Substitutions in an antibody Fv against a Roseimicrobium helix-turn-helix protein

The surface this antibody covers is made of a helix rich in glutamine and arginine, the glycine-containing turn that follows it, and a hydrophobic patch on a helix further along the sequence. It belongs to a helix-turn-helix domain-containing protein from Roseimicrobium, and the sequence used may be just one domain of that protein. Nothing here is measured in a lab: the structures are predicted, and each effect is judged from the computed interface.

Target: MKASSAPEQSQERELLDSAQTRQRLGLSDHQLTRMRATRKIGYLKRGGRVLFAAEEVERVLRESEVPALRPVVRLRDRE

Starting Fv: VH: QVQLQESGPGLVAPSQSLSITCTVSGFSLASSVINWVRQPPGKGLEWLGMINFLGFTGYNSALKSRLSISKDNSKSQVFLKMNSLHTDDTARYYCARTNLSNLEYWGQGTTVTVSS VL: DIVLTQSPASLSASVGETVTITCRASGNVRNVLAWYQQKQGKSPQLLVYYASKLVDGVPSRFSGSGSGTQYSLKINSLQPDDFGSYYCQHLYNFPYTFGGGTKLEIK

Co-folded model of the target and the binder:
């Protein structure tokens, strides 16, 4: 089995609650709830609370940008 | 260098419409959240609204019927429009970028005077 | 709408004193609260975000605290550069209202 033999680099996890995530993304509560339901943002559940990794919030912002200088790579398979 | 710069009409008559343009540079508008804030002379700050990276807007509840915020990502511009102006709308108008740290970058503001 | 009430509205103090400015919210803002400094004729500058986190480059004599509906900005050992106006703002939900401001003047 080709298992991942090494852990990723150190876990620097800043976790944000829903209110902090909404503030960073400029979203209403309904908009963030809809992004979760449609799987446009990853989250964690811990003790009935929903949390977001700061890296995931930054990814959402970054992936909304369409580069003008090169074409967007078409994906053949994406899970 | 992150920069925001507001450009507006200066003097506008009551009952007319205000249009202000915020031109940004040094960052991608498409991945940003931009807020509008105003300050009447000698008074405090008043949040007007915002436009997020998806183009969704939120507005000050008392002003919502008169405000419209839009943007053009290809021109790096955000637009504020306010209809049915009153003399009470005299203020310095700012655009500001929300980053990881709230309203961290502000333009210098542009003064709009509403007078006959 | 959540209303933020700042106290005091104005304050006179001497260089070297310690002052505290308070911001009371009419509803829980869950620490999504910022503090800004504004010098006369200038744009506001962010000092504190998430109630207690200092922006890089802001002197450590500034500190934010609080939770729920009660928040404070403390300035230790006032310097001449600290005089100006201070505003709190919540970004918990729309609208993102500001407090009424506190004018800090040299005595």
């Amino acid at each position: 089995m080709k298992a991942s033999s090494a852990p990723e680099q150190s876990q620097e996890r800043e976790l944000l609650d829903s209110a902090q995530t909404r503030q960073r993304l400029g979203l209403s509560d309904h908009q963030l709830t809809r992004m979760r339901a449609t799987r446009k943002i990853g989250y964690l559940k811990r003790g009935g609370r929903v949390l977001f990794a700061a890296e995931e919030v930054e990814r959402v912002l970054r992936e909304s940008e369409v580069p003008a200088l090169r074409p967007v790579v078409r994906l053949r398979d994406r899970e | 260098q992150v920069q925001l710069q507001e450009s507006g009409p200066g003097l506008v008559a009551p009952s007319q419409s205000l249009s202000i343009t915020c031109t940004v540079s040094g960052f991608s508008l498409a991945s940003s959240v931009i807020n509008w804030v105003r300050q009447p002379p000698g008074k405090g700050l008043e949040w007007l609204g915002m436009i997020n990276f998806l183009g969704f807007t939120g507005y000050n509840s008392a002003l919502k019927s008169r405000l419209s915020i839009s943007k053009d990502n290809s021109k790096s511009q955000v637009f504020l429009k306010m209809n049915s102006l009153h003399t009470d709308d005299t203020a310095r108008y700012y655009c500001a970028r929300t980053n990881l740290s709230n309203l961290e970058y502000w333009g210098q503001g542009t003064t709009v005077t509403v007078s006959s | 709408d959540i209303v933020l009430t700042q106290s005091p509205a104005s304050l006179s103090a001497s260089v070297g004193e310690t002052v505290t400015i308070t911001c009371r919210a009419s509803g829980n803002v869950r620490n999504v609260l910022a503090w800004y400094q504004q010098k006369q004729g200038k744009s506001p500058q962010l000092l504190v975000y998430y109630a207690s986190k200092l922006v890089d480059g802001v002197p450590s004599r500034f500190s934010g605290s609080g939770s729920g509906t009660q928040y404070s900005l403390k300035i230790n050992s006032l310097q001449p550069d600290d005089f100006g106006s201070y505003y709190c703002q919540h970004l918990y939900n729309f609208p993102y209202t500001f407090g009424g401001g506190t004018k800090l003047e040299i005595k």

Heavy-chain residues carry the prefix H:, light-chain residues carry L:, and target residues have no prefix. Numbering runs sequentially along each chain and follows no antibody scheme.

In the starting model, the light chain lies along the target's helix from Ala19 to Arg24, both chains meet the turn around Gly26, and the heavy chain reaches across to Val60, Leu61, Ser64 and Glu65. Each trial makes a substitution in the incumbent, meaning the best design so far, and is compared with it.

1. H:F53L changes a CDR-H2 phenylalanine that rests against Leu25, Val60, Leu61 and Ser64. The predicted effect is strongly negative, and the starting design remains the incumbent. The variant cannot be placed on the target with confidence, so its contacts are unknown. Leucine is still hydrophobic, but it probably lacks the reach and broad face needed to span a patch formed by two separate stretches of the target.

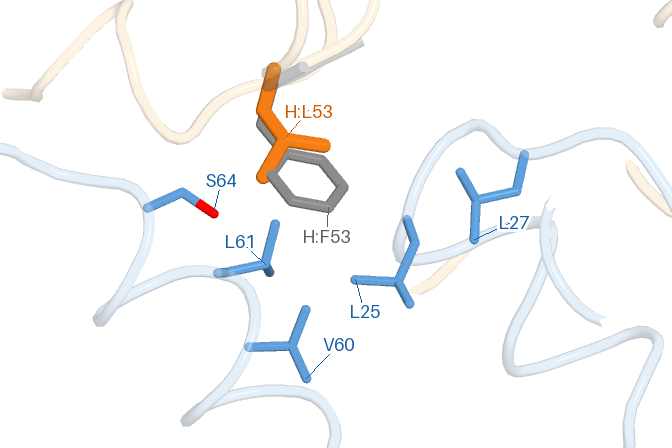
H:F53L, laid onto the earlier design's pose, is shown by Leu25, Leu27, Val60, Leu61 and Ser64, with the old side chain gray, the new one orange and target residues blue. In every panel, a dashed line is a polar contact in that particular model; the description keeps to bonds found in a majority of the models.

2. L:Y50I replaces a CDR-L2 tyrosine that leans on Gln20 and hydrogen bonds to Gln23 and Arg24. This substitution is predicted to be harmful and is dropped. No reliable binding arrangement emerges. The side chain of isoleucine cannot form hydrogen bonds, which likely makes it a poor partner for this polar face of the helix.

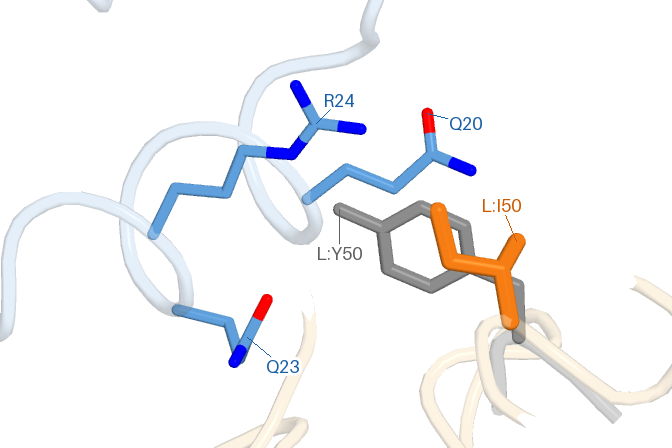
L:Y50I is shown with the target's Gln20, Gln23 and Arg24.

3. H:V33D puts an aspartate in CDR-H1, where valine sits against Leu25 and Gly26. The predicted effect is negative and large, so valine stays. The model is unsure where this variant would dock. A plausible explanation is that a carboxylate pressed against a leucine and a glycine gives up its surrounding water without getting a suitable partner in return.

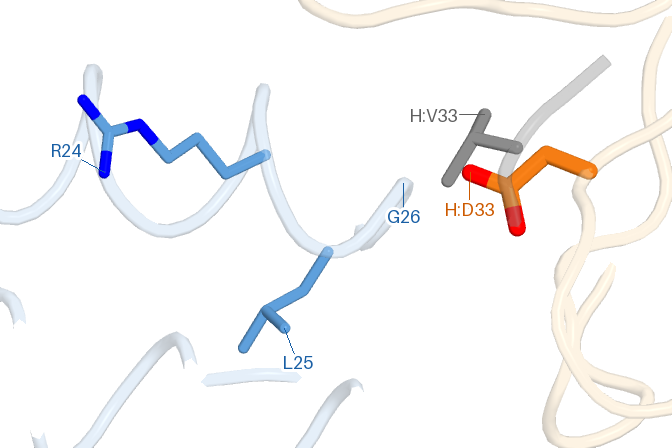
H:V33D is shown beside Arg24, Leu25 and Gly26.

4. L:Y50L tries leucine in place of the tyrosine that engages Gln20, Gln23 and Arg24. It is predicted to be very harmful, and the incumbent is unchanged. Again there is no trustworthy complex to inspect. Moving the branch point of an aliphatic side chain restores neither the ring nor the hydroxyl, so the likely problem is the same as with isoleucine.

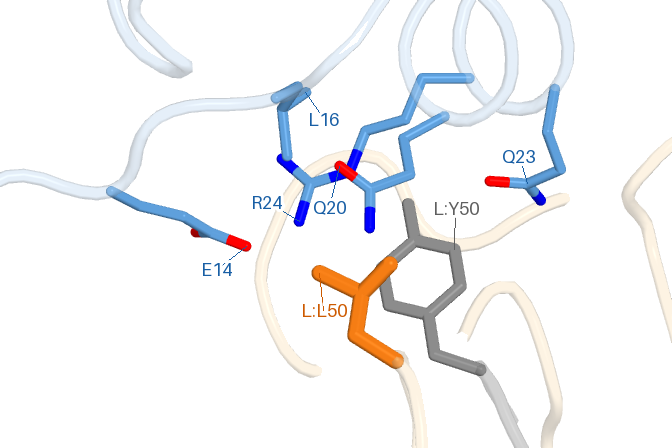
L:Y50L is shown with nearby target residues, including Gln20, Gln23 and Arg24.

5. L:Y96I alters a CDR-L3 tyrosine that only grazes Arg22, Gln23 and Gly26. The predicted effect is sharply negative, and the substitution is discarded. The variant has no dependable placement on the target. Such faint original contacts do not explain so large a loss. In antibodies this position usually lies near the junction of the two variable domains, so the tyrosine may help shape the binding site.

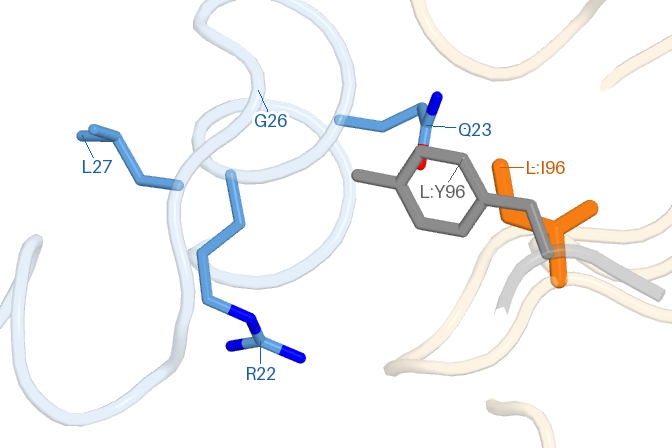
L:Y96I is shown next to Arg22, Gln23, Gly26 and Leu27.

6. H:L100E swaps the CDR-H3 leucine lying against Arg24 for glutamate. The change is predicted to be harmless but brings no gain, so it is not carried forward. Glutamate makes no lasting contact with the target, even though a salt bridge to Arg24 might have seemed possible. Elsewhere, H:Ala30 takes over from H:Ser28 in packing against Glu65. The leucine's contact appears to be dispensable.

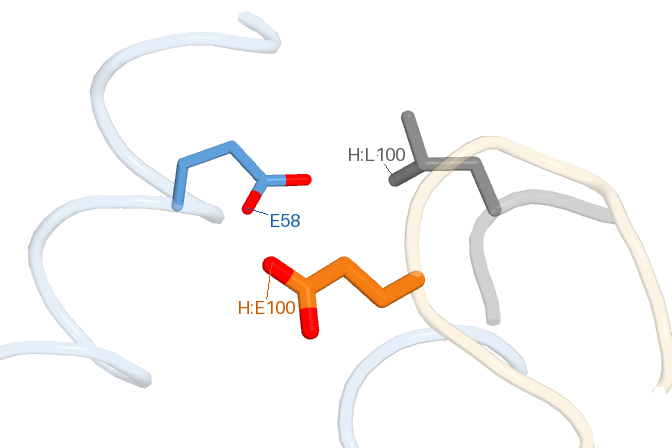
H:L100E is shown with the target's Glu58, the old binder having been laid onto the new pose.

7. H:L100P introduces proline at that same position, again removing the leucine that touches Arg24. Here the predicted effect is strongly positive, and the variant becomes the incumbent. Proline merely brushes Gln23 and Arg24, so direct contact does not account for the gain. Its ring restricts the backbone, and it may hold CDR-H3 in a shape that suits the end of the target's helix.

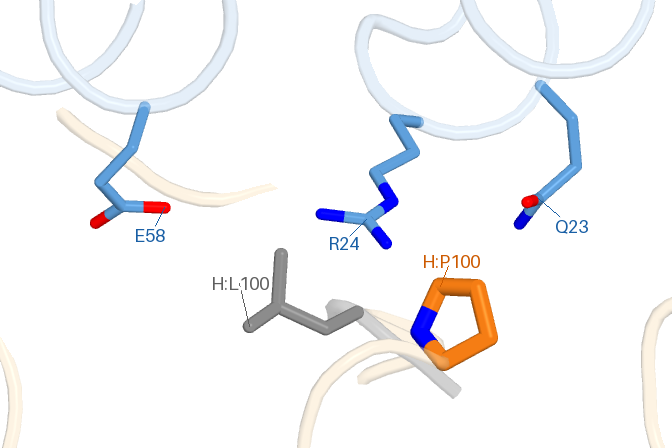
H:L100P is shown with Gln23, Arg24 and Glu58.

8. L:Y50M is made on the proline-containing incumbent, where the tyrosine touches Gln20 and hydrogen bonds to Arg24. Methionine is predicted to be very harmful and is rejected. It keeps the contact with Gln20 but not the bond to Arg24, and a hydrogen bond from H:Asn52 to the Leu25 backbone also disappears. With isoleucine, leucine and methionine all faring poorly, hydrophobic bulk seems insufficient here, although these trials cannot separate the value of the ring from that of the hydroxyl.

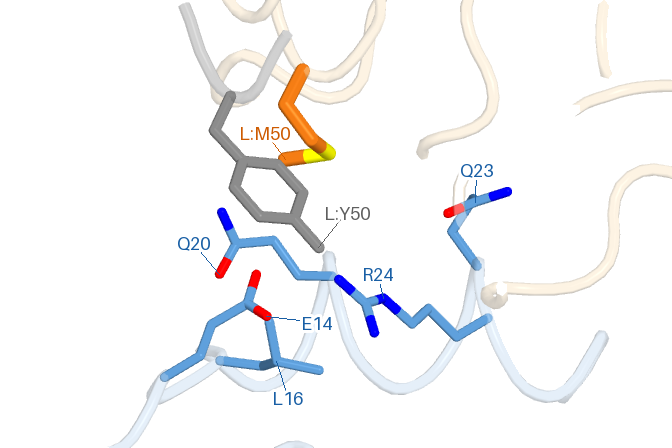
L:Y50M is shown among target residues that include Gln20, Gln23 and Arg24.

9. L:Y96F removes just the hydroxyl from the tyrosine that skims Arg22, Gln23 and Gly26. The predicted effect is negative by a wide margin, so tyrosine is retained. Phenylalanine has no persistent target contact, and the bond between H:Asn52 and the Leu25 backbone is lost. Since neither isoleucine nor phenylalanine can stand in, the hydroxyl probably matters, perhaps by organizing neighboring loops, though the contacts do not show how.

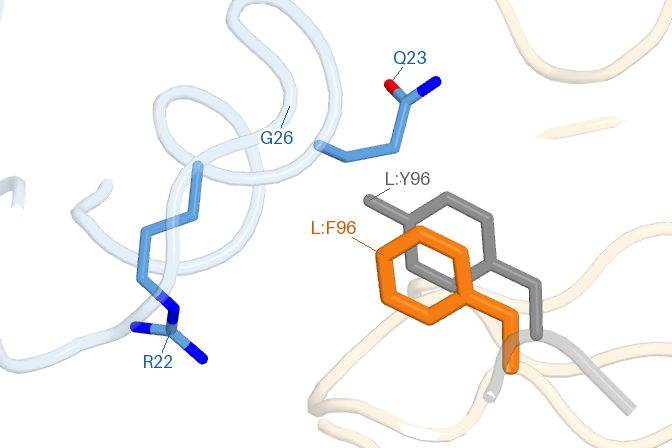
L:Y96F is shown near Arg22, Gln23 and Gly26.

10. H:F53V places a small branched side chain where phenylalanine covers Leu25, Val60, Leu61 and Ser64. This is predicted to be severely harmful, and the incumbent stands. As with leucine, the model settles on no convincing complex. Both results suggest that the patch needs a large, flat side chain and that smaller aliphatic ones leave it poorly covered.

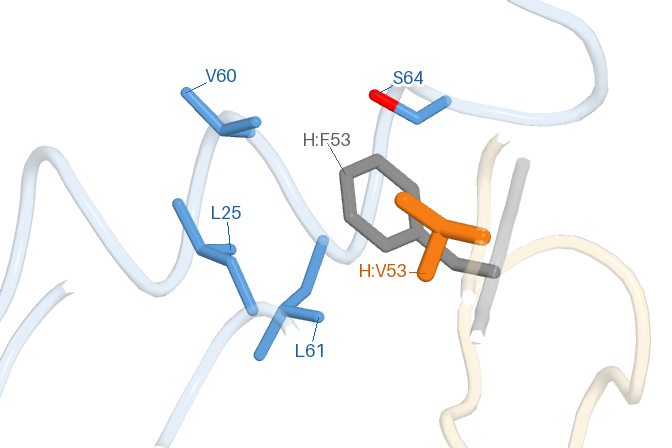
H:F53V is shown against Leu25, Val60, Leu61 and Ser64.

11. H:F56Q exchanges another CDR-H2 phenylalanine, which lies against Gln31, for glutamine. The substitution is predicted to be helpful and joins H:L100P in a new incumbent. The glutamine makes only glancing contact with Leu27 and Gln31, while H:Ser31 picks up a contact with Leu61. A polar side chain may suit this edge of the interface better than a hydrophobic ring. The bond from H:Asn52 to the Leu25 backbone vanishes here too, so its loss alone is unlikely to explain trials 8 and 9.

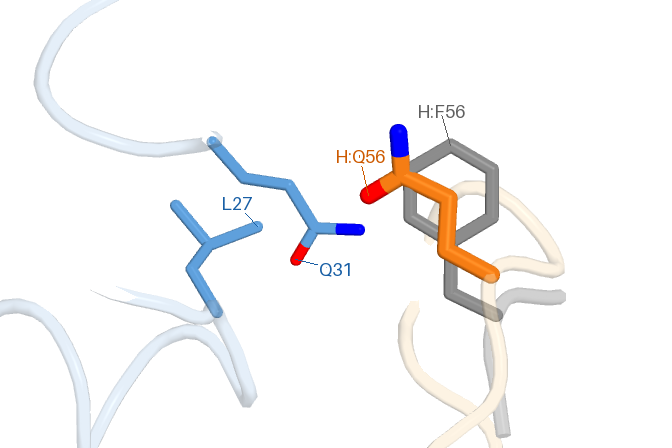
H:F56Q is shown with Leu27 and Gln31.

12. H:T98F enlarges a CDR-H3 threonine that is in marginal contact with Gln23. The predicted effect is neutral, and threonine is kept. The new ring forms no stable contact with the target. The position seems to tolerate extra bulk without offering it any useful target surface.

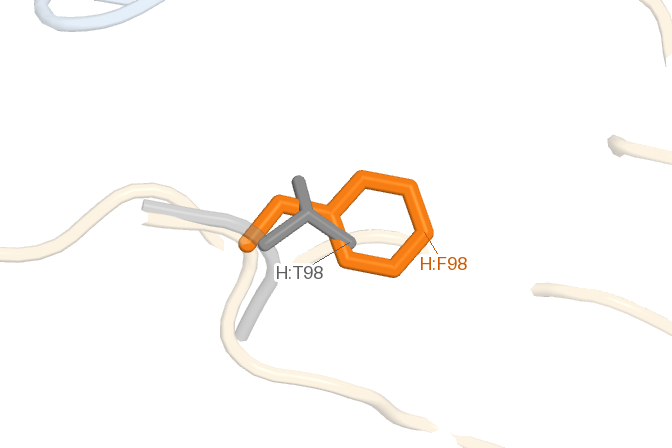
H:T98F is shown with no target residue close enough to be drawn.

13. H:S28R replaces a CDR-H1 serine that touches Glu65 and hydrogen bonds to it. Arginine is predicted to be harmless, with no real advantage, and is not adopted. It forms a salt bridge with Glu65 and a hydrogen bond to the Arg62 backbone. Meanwhile, H:Ser31 trades its packing against Leu61 for a bond to that residue's backbone, and L:Lys53 pairs with Glu14. These polar interactions may add little because water competes for them and long side chains lose freedom in making them.

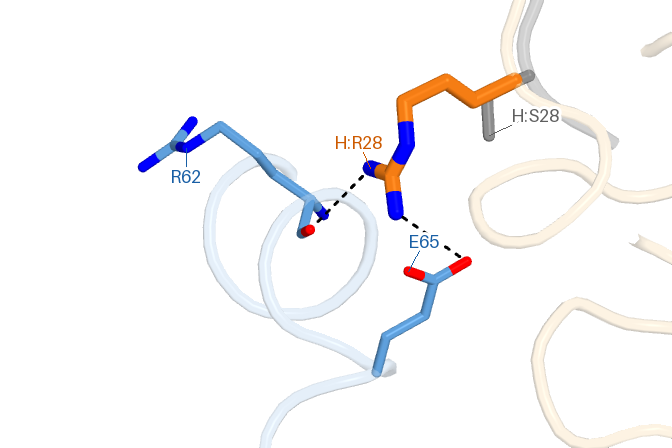
H:S28R is shown with Arg62 and Glu65.

14. H:V33F puts an aromatic ring where valine meets Leu25 and Gly26. The predicted effect is heavily negative, so the incumbent holds. Phenylalanine reaches Arg24 and Leu61 as well as the original partners. H:Asn52 and the H:Pro100 backbone gain hydrogen bonds, to the Leu25 backbone and Gln23 respectively, and H:Leu54 meets Met35. However, H:Ser28 loses its bond to Glu65, H:Ser31 leaves Leu61, and H:Asn52 no longer nestles against Gly26. The ring probably wedges the surfaces out of their close fit. Together with the aspartate result, this suggests a site for something small and nonpolar.

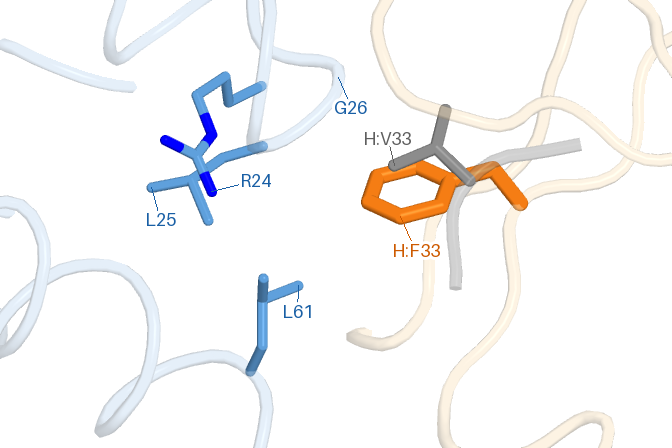
H:V33F is shown with Arg24, Leu25, Gly26 and Leu61.

15. H:G58S adds a small side chain to a CDR-H2 glycine that has no regular contact with the target. It is predicted to be helpful, and the variant becomes the incumbent. Serine does not engage the target either, but the H:Pro100 backbone now hydrogen bonds to Arg24, and L:Phe94 gains contact with Gly26. The benefit is presumably indirect, perhaps because replacing a flexible glycine steadies the site around the turn.

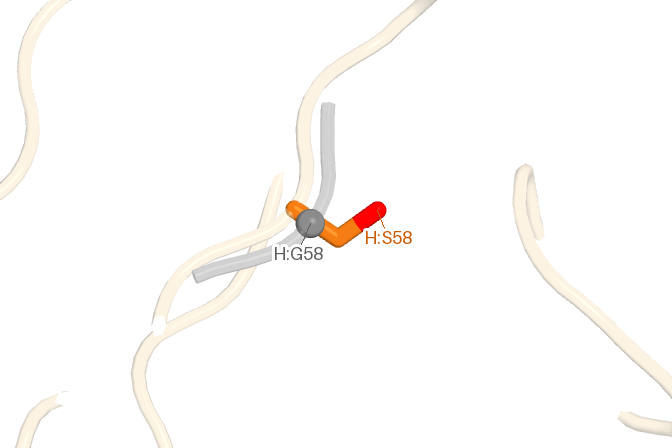
H:G58S is shown alone, as no target residue lies near enough to be drawn.

The best design overall is H:F56Q+H:G58S+H:L100P, with the light chain unchanged. It is predicted to be far better than the start, and its interface is modelled with confidence.

Final Fv: VH: QVQLQESGPGLVAPSQSLSITCTVSGFSLASSVINWVRQPPGKGLEWLGMINFLGQTSYNSALKSRLSISKDNSKSQVFLKMNSLHTDDTARYYCARTNPSNLEYWGQGTTVTVSS VL: DIVLTQSPASLSASVGETVTITCRASGNVRNVLAWYQQKQGKSPQLLVYYASKLVDGVPSRFSGSGSGTQYSLKINSLQPDDFGSYYCQHLYNFPYTFGGGTKLEIK

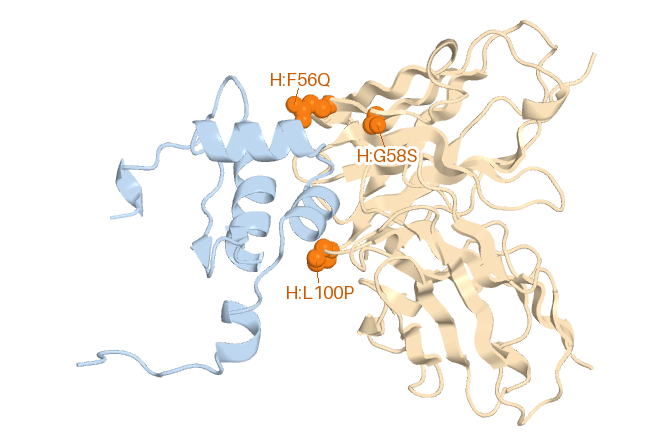
The whole final complex is shown with the target pale blue, the binder pale orange and the side chains that differ from the start as orange spheres.

For this target, the predictions favor a large aromatic at H:53 over Leu25, Val60, Leu61 and Ser64, and a small nonpolar residue at H:33 against Leu25 and Gly26. They favor tyrosine at L:50, where it meets Gln20 and bonds to Arg24, and also at L:96, despite its slight contact. The modelled interface further relies on H:Met50, H:Asn52 and L:Phe94 at the turn, and on L:Val32, L:Leu91 and L:Tyr92 along the helix, though none of these is varied here.

Around that core, the predictions prefer proline at H:100, glutamine at H:56 and serine at H:58, which seem to help through loop shape or polarity more than direct contact. They argue against smaller aliphatic residues at H:53, a negative charge or a bulky ring at H:33, and nonpolar replacements for the tyrosines at L:50 and L:96. Added bulk at H:98 and a salt bridge from H:28 bring no predicted gain, so extra size or extra contacts alone are a poor reason to choose a substitution.